Q: What surface of the target does the binder cover?

A: The binder, a nanobody, covers a patch of helices and loops on a flavin reductase family protein from the TACK group. Every structure and verdict on binding here is computed, not measured.

Q: These are the sequences, each numbered sequentially rather than by an antibody scheme.

Target: MLQGPNKVKVSLPPKLEFHFPCPIVLVTCGDIKRNNIIAIGAISHACIDPPMLGIAIGHARHSYKIIAASDGFVVNVPRGNQVKIVDFCGNFSGKNLDKFAACKLTAARSQKVSAPQILEFPINIECAMRERLNLGSHDFFFGEIVAIHVDESILDKSGKIDKTKLDPMTAFKESYWSLGEPLLSFGSTKSL

Starting binder: QVQLVESGGGLVQTGGSLRLSCAASGRTYSLAIMGWFRQAPGKEREFVSSIVIDFGSTFYANSVKGRFTISRDNAKNTVYLQMNSLKAEDTAVYYCAAMAPRKNNLESVESYDYWGQGTQVTVSS

A model of the two together, with the target as the first chain:
């Protein structure tokens, strides 16, 4: 039996763990009067045209029934200095706790969907509910992006998001991480 | 491990004021919420007030809203309960409580991991 030189692999159980860095966002659901905030790492781009995002929600979550019965949801993108808010919302249930009040956040009315926005977060993405897949312990919900709101403070002179002002973060191995230095711009190798 | 020590209880007349203190020691950096409960003789322990440590947000039982104010001194790891316009029905042993982050109810006794020994408040006419 031949083993590869200088390479030894170990098999791990086939379990979903944080084997790679993940996005981390706060999703708002419900409406202005009765709502919840949940921390979601299971979020993905789903489609370019129509523009869609997908989120996985476990059946045992308080927000599952709210989202499943809703016209949509809002994805609120945090900055690094909001990490304690993200962590609190991920560790506390909204069943008997008003997370807007607990975190001193402002629920702002959305333009296209019933779910409120978190005013203090720099990017708010309104998603209209389109599709739903039952996977097992979770459903995967597909929302069409119907409105995007961005704080002026993170825009460049042309009105586009300035990546240097956003201060994004990621979740990996039970921690929140800032991004390091850019490694390479897209397309840099095409001149070779 | 966290230890909670209440102080400031005592005897006061109806309409008077009293300020309770709760000093936390040990692994206080892990605490998410601190609060106050009370227990009158022959009754169950009931929620009075709580404060979210990192954000300073406060919550009150309906029976004490407008009369009681919870606050925190982060430098001293101490939570206070200012009790004004005291009534006979406020007579109870007051307990300080604290919890680490988890999916629980702010008003439920079962949600709190750490408890103080209690301090007696007696309101007389």

The first trial is F55I/R102V. Binder Phe55 packs against target Lys84, Ile85, Phe88 and Cys103 and has a backbone hydrogen bond to Lys104; the binder's Arg102 backbone bonds to target Asn91. Is this a predicted improvement?

A: No, a step backward. No reliable pose emerges. Isoleucine may underfill the ring's space, though either mutation could be responsible.

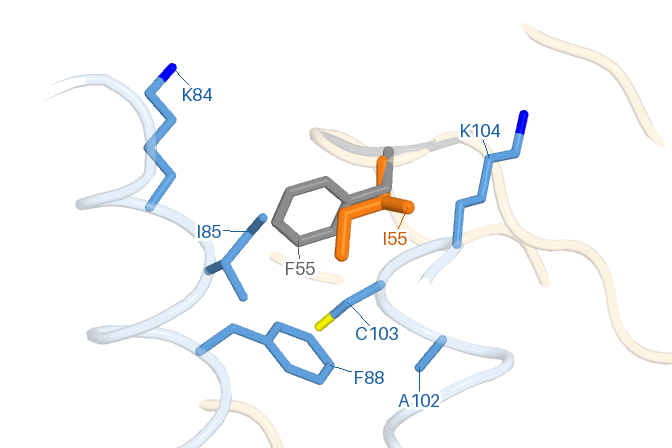
F55I overlaid on the earlier pose near target Ile85 and Phe88, with old side chains gray, new ones orange and target residues blue. These views use one predicted model apiece and draw its polar contacts as dashes; some don't hold up in repeat predictions, and the text doesn't count them.

Q: F55W/G56Y/P101K changes that same phenylalanine, plus Gly56, which grazes target Lys104, and Pro101, which rests on target Asn91 and Phe92. Would you expect a looser hold?

A: Yes, it is predicted to loosen. The placement becomes uncertain, perhaps because two larger rings crowd CDR2.

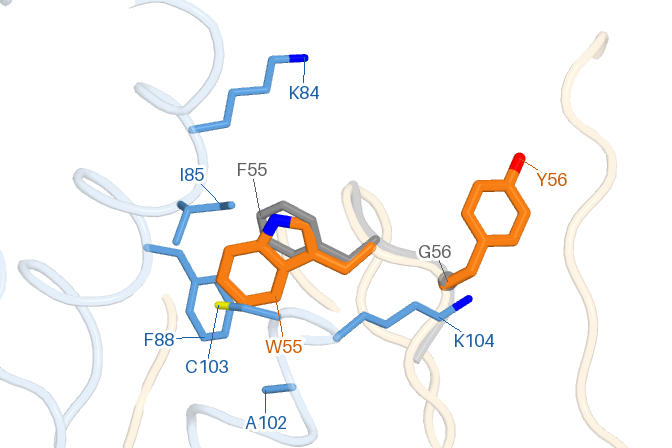
F55W/G56Y overlaid on the earlier pose near target Phe88 and Lys104.

Q: F55L/R102S revisits the binder positions facing target Phe88 and Asn91. Predicted gain, loss or wash?

A: Loss. The pose is again unresolved. Leucine is hydrophobic, but may be no substitute for a flat ring.

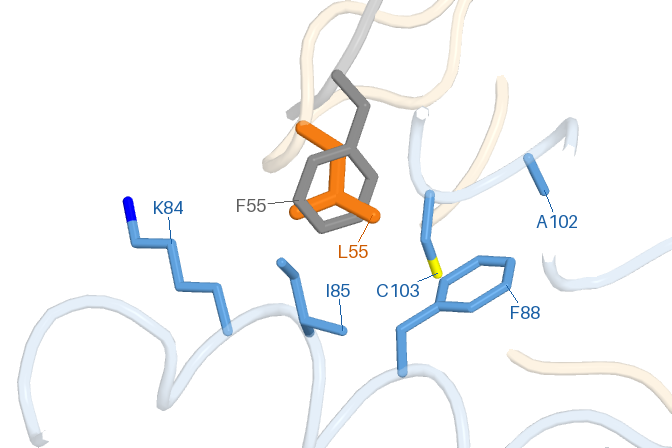
F55L beside target Lys84, Ile85 and Phe88.

Q: In the binder, Asp54 forms a salt bridge with target Lys84, Ser57 hydrogen-bonds to the target backbone at Ala101 and Ala102, and Leu106 contacts target Leu97. Is D54T/S57T/L106Y modelled as harmful or helpful?

A: Harmful. No dependable pose results. Threonine cannot form that salt bridge, which is one possible cause.

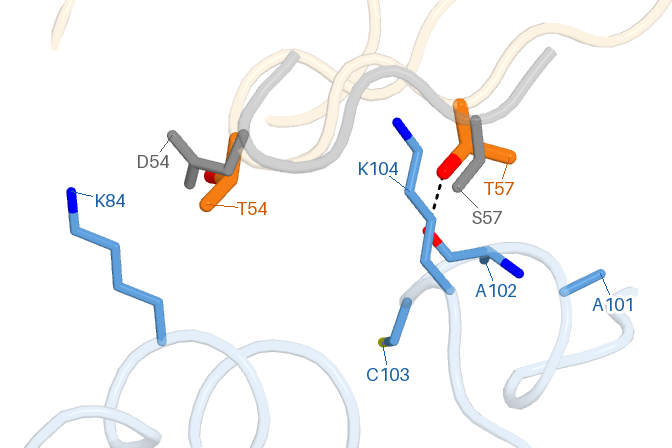
D54T/S57T near target Lys84, Ala101 and Ala102.

Q: S57L/F59I/P101G replaces that serine, the proline on target Phe92, and Phe59, which covers target Ala101 and Ala102. Does it beat the working design in the predictions?

A: No, it falls behind. The binder has no clear placement. Losing the serine hydroxyl, the ring or the proline's rigidity could each matter.

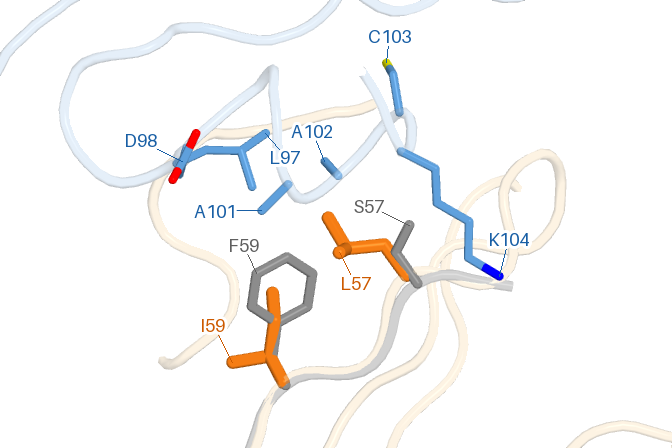
S57L/F59I overlaid on the earlier pose near target Ala101 and Ala102.

Q: D54S/A100S/N105S changes the aspartate paired with target Lys84, Ala100, which brushes target Phe92, and Asn105, which lies against target Asn96. Should the hold loosen?

A: Yes, a weaker hold is predicted. The pose is unreliable, and the missing negative charge is again a suspect.

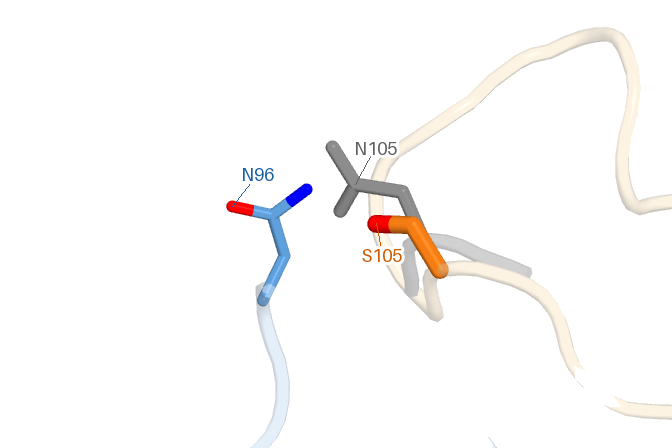
N105S beside target Asn96.

Q: A100V/R102G alters the alanine brushing target Phe92 and the arginine whose backbone bonds to target Asn91. Computed gain, loss or wash?

A: Gain, and this becomes the working design. Both contacts persist, so they don't explain it. The bond needs no side chain, and glycine may let CDR3 settle more comfortably, though valine could contribute too.

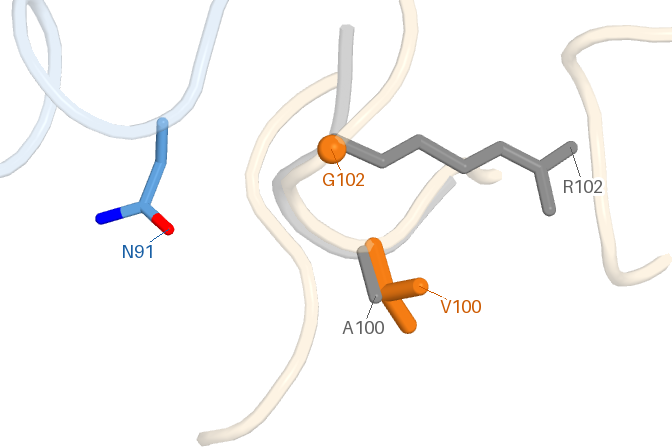
A100V/R102G near target Asn91.

Q: V52L/F55D/G102D changes Val52, which sits on target Phe88 and Ala102, Phe55 beside it, and the new glycine at target Asn91. Harmful or helpful, as modelled?

A: Very harmful. No credible pose remains. Putting a charge where Phe55 meets hydrophobic side chains is probably costly, but it isn't tested alone.

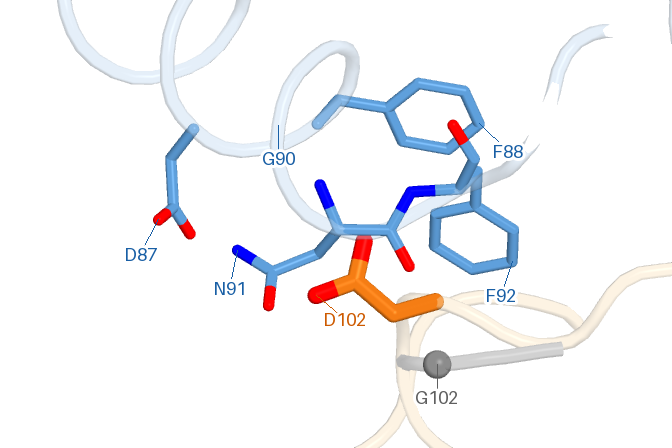
G102D overlaid on the earlier pose near target Asp87, Asn91 and Phe92.

Q: Next is L31I/A32S/K103G. Binder Leu31 has no steady contact, Ala32 packs against target Phe92, and Lys103 now only skims target Asn91, Phe92 and Ser93. Is an improvement predicted?

A: Yes, and all three carry forward. Ile31 stays clear, Ser32 keeps the packing, and Gly103 skims target Phe92 and Ser93. Dropping the lysine may help, since it starts out near the like charge of target Arg61.

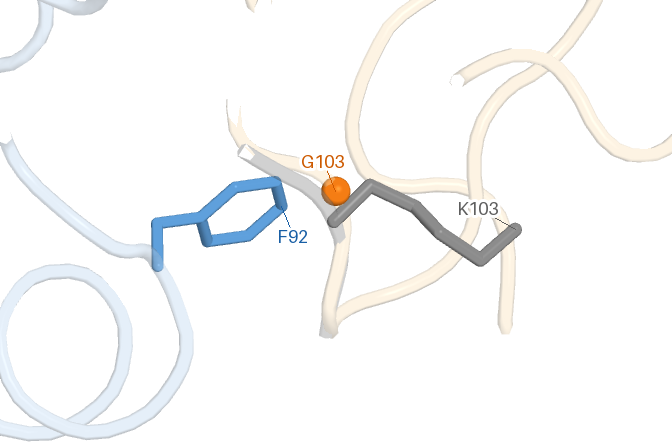
K103G beside target Phe92.

Q: S30I/V109A changes two binder residues with no lasting target contact. Would you expect the hold to loosen?

A: No, the predicted hold is about the same, and the working design stays. Neither replacement engages the target, which probably explains it.

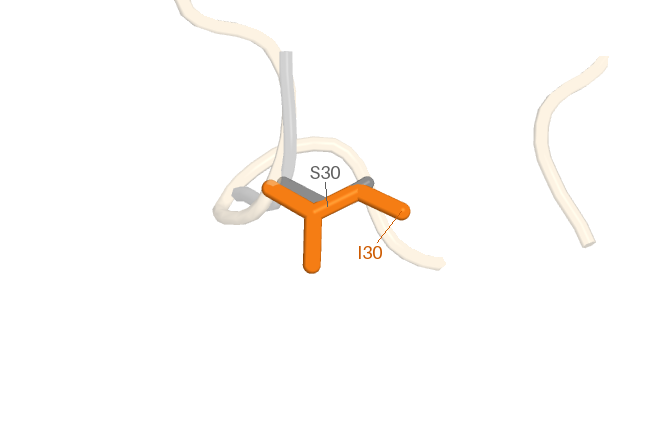
S30I, with no target residue close enough to draw.

Q: S57E/G103S replaces the serine bonded to target Ala101 and Ala102 and the glycine skimming target Phe92 and Ser93. Predicted gain, loss or wash?

A: A large loss. The model cannot place the binder with confidence. Glutamate is long and charged, and probably cannot mimic serine against the target's backbone.

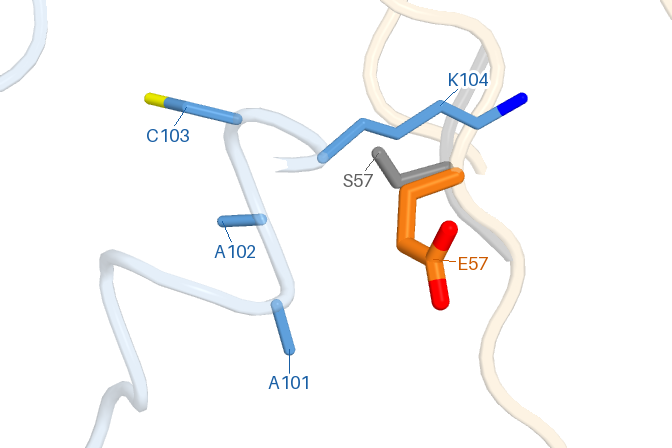
S57E near target Ala101, Ala102 and Lys104.

Q: N105S/S111M changes the asparagine against target Asn96 and a serine without steady contact. Harmful or helpful in the predictions?

A: Helpful, and both join the working design. Ser105 only grazes target Asn96 and Met111 makes no steady contact, so any benefit may come through loop shape. N105S also appears in the losing D54S/A100S/N105S, which suggests its companions cause that loss.

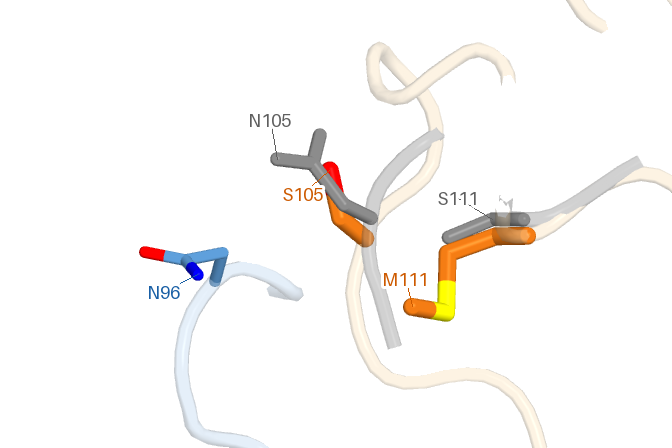
N105S/S111M near target Asn96.

Q: Binder Ser32 and Pro101 lie on target Phe92, the proline also on Asn91, and the binder's Gly103 now shares a backbone hydrogen bond with target Ser93. Is S32M/P101R/G103N a predicted improvement?

A: No, a step backward. Met32 keeps its packing and Asn103 adds a backbone bond to target Asn91, but Arg101 hardly reaches target Phe92. Binder Gly102 loses its bond to target Asn91, while binder Val52 and Asn104 lose packing on target Ala102 and Ser93, respectively. The loop probably shifts without its proline.

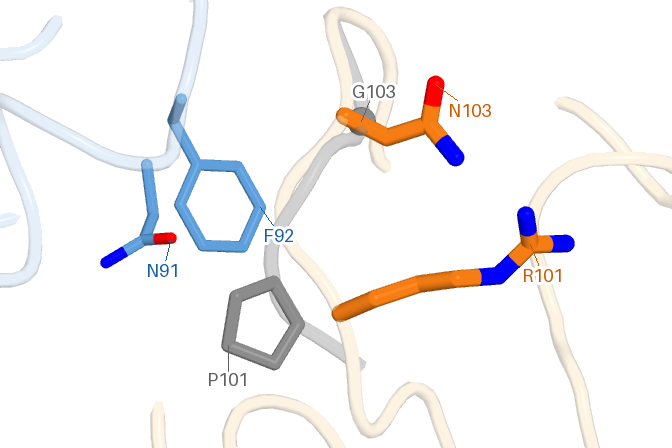
P101R/G103N near target Asn91 and Phe92.

Q: Binder Ile33 packs against target Phe88 and Phe92, and Met99 against the latter. Would you expect I33P/M99E to loosen the hold?

A: Yes, the predicted hold is far weaker. No trustworthy pose is found. Proline may distort the binder's backbone, and glutamate is a poor partner for an aromatic face.

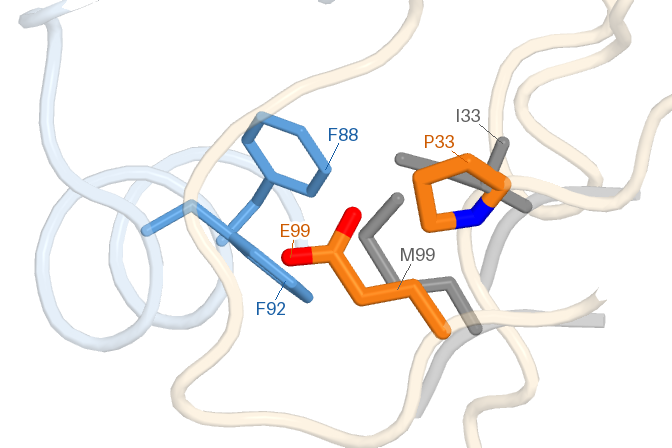
I33P/M99E beside target Phe88 and Phe92.

Q: S57G/F59Y/P101V changes the serine and phenylalanine over target Ala101 and Ala102, and the proline on target Asn91 and Phe92. Computed gain, loss or wash?

A: A large loss. The pose is undetermined. Glycine lacks serine's hydroxyl, though the other mutations may share the blame.

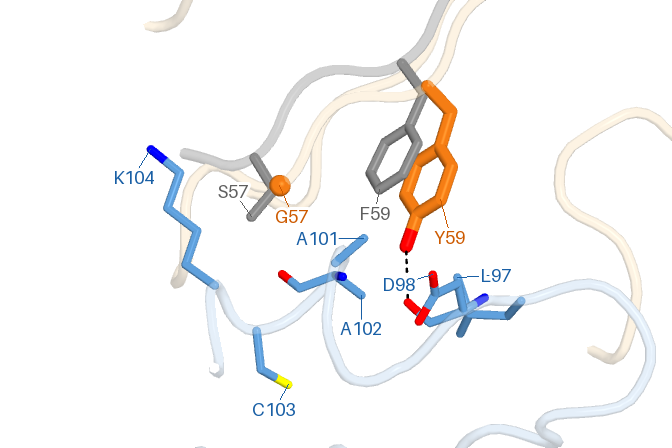
S57G/F59Y overlaid on the earlier pose near target Ala101 and Ala102.

Q: Neither Ile53 nor Glu110 of the binder steadily touches the target. Is I53L/E110S modelled as harmful or helpful?

A: Neither; it is roughly neutral and isn't kept. Both positions remain out of contact, which may be why, although binder Ser57 loses its bond to target Ala101.

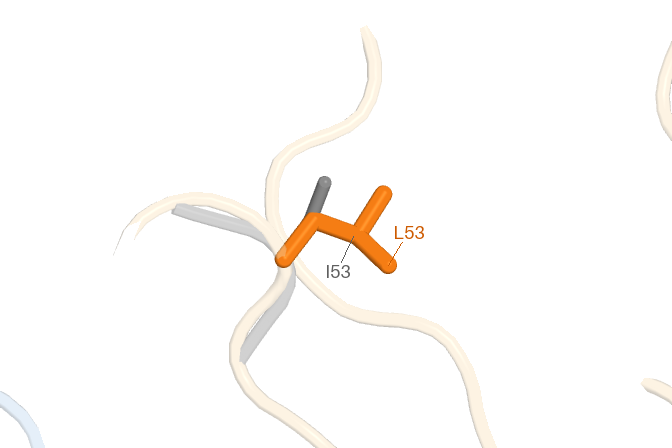
I53L, with no target residue near enough to show.

Q: Which design is best overall?

A: The one carrying L31I/A32S/A100V/R102G/K103G/N105S/S111M. It is predicted to bind far better than the start, with moderate confidence in the interface.

Final binder: QVQLVESGGGLVQTGGSLRLSCAASGRTYSISIMGWFRQAPGKEREFVSSIVIDFGSTFYANSVKGRFTISRDNAKNTVYLQMNSLKAEDTAVYYCAAMVPGGNSLESVEMYDYWGQGTQVTVSS

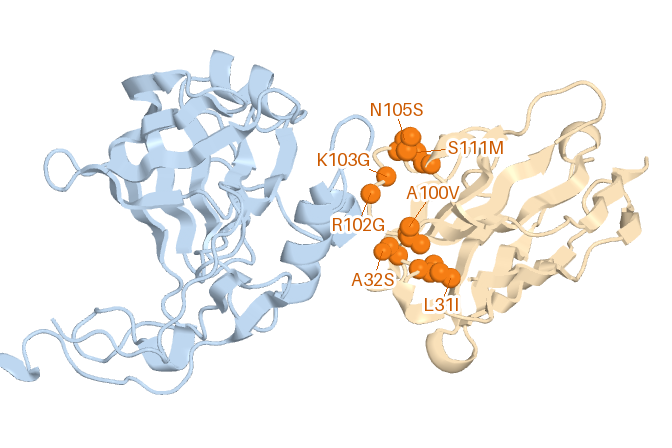
The final complex, with the target pale blue, the binder pale orange and changed side chains as orange spheres.

Q: What does this target want from a binder?

A: The predictions favor hydrophobic cover for target Phe88 and Phe92, supplied by binder Ile33, Val52, Phe55, Met99 and Pro101. They also favor the acidic Asp54 opposite target Lys84, the small Ser57 hydroxyl and Phe59 ring at target Ala101 and Ala102, and Leu106 against target Leu97.

In CDR3, they favor glycines at 102 and 103, whose backbones bond to target Asn91 and Ser93, while the binder's Asn104 backbone bonds to target Asn96.

They disfavor charges in the hydrophobic contacts and replacing binder Asp54, Phe55, Ser57 or Pro101. Every trial that changes one of those four fares worse, although the mutations always come in groups, so no single residue's role is certain.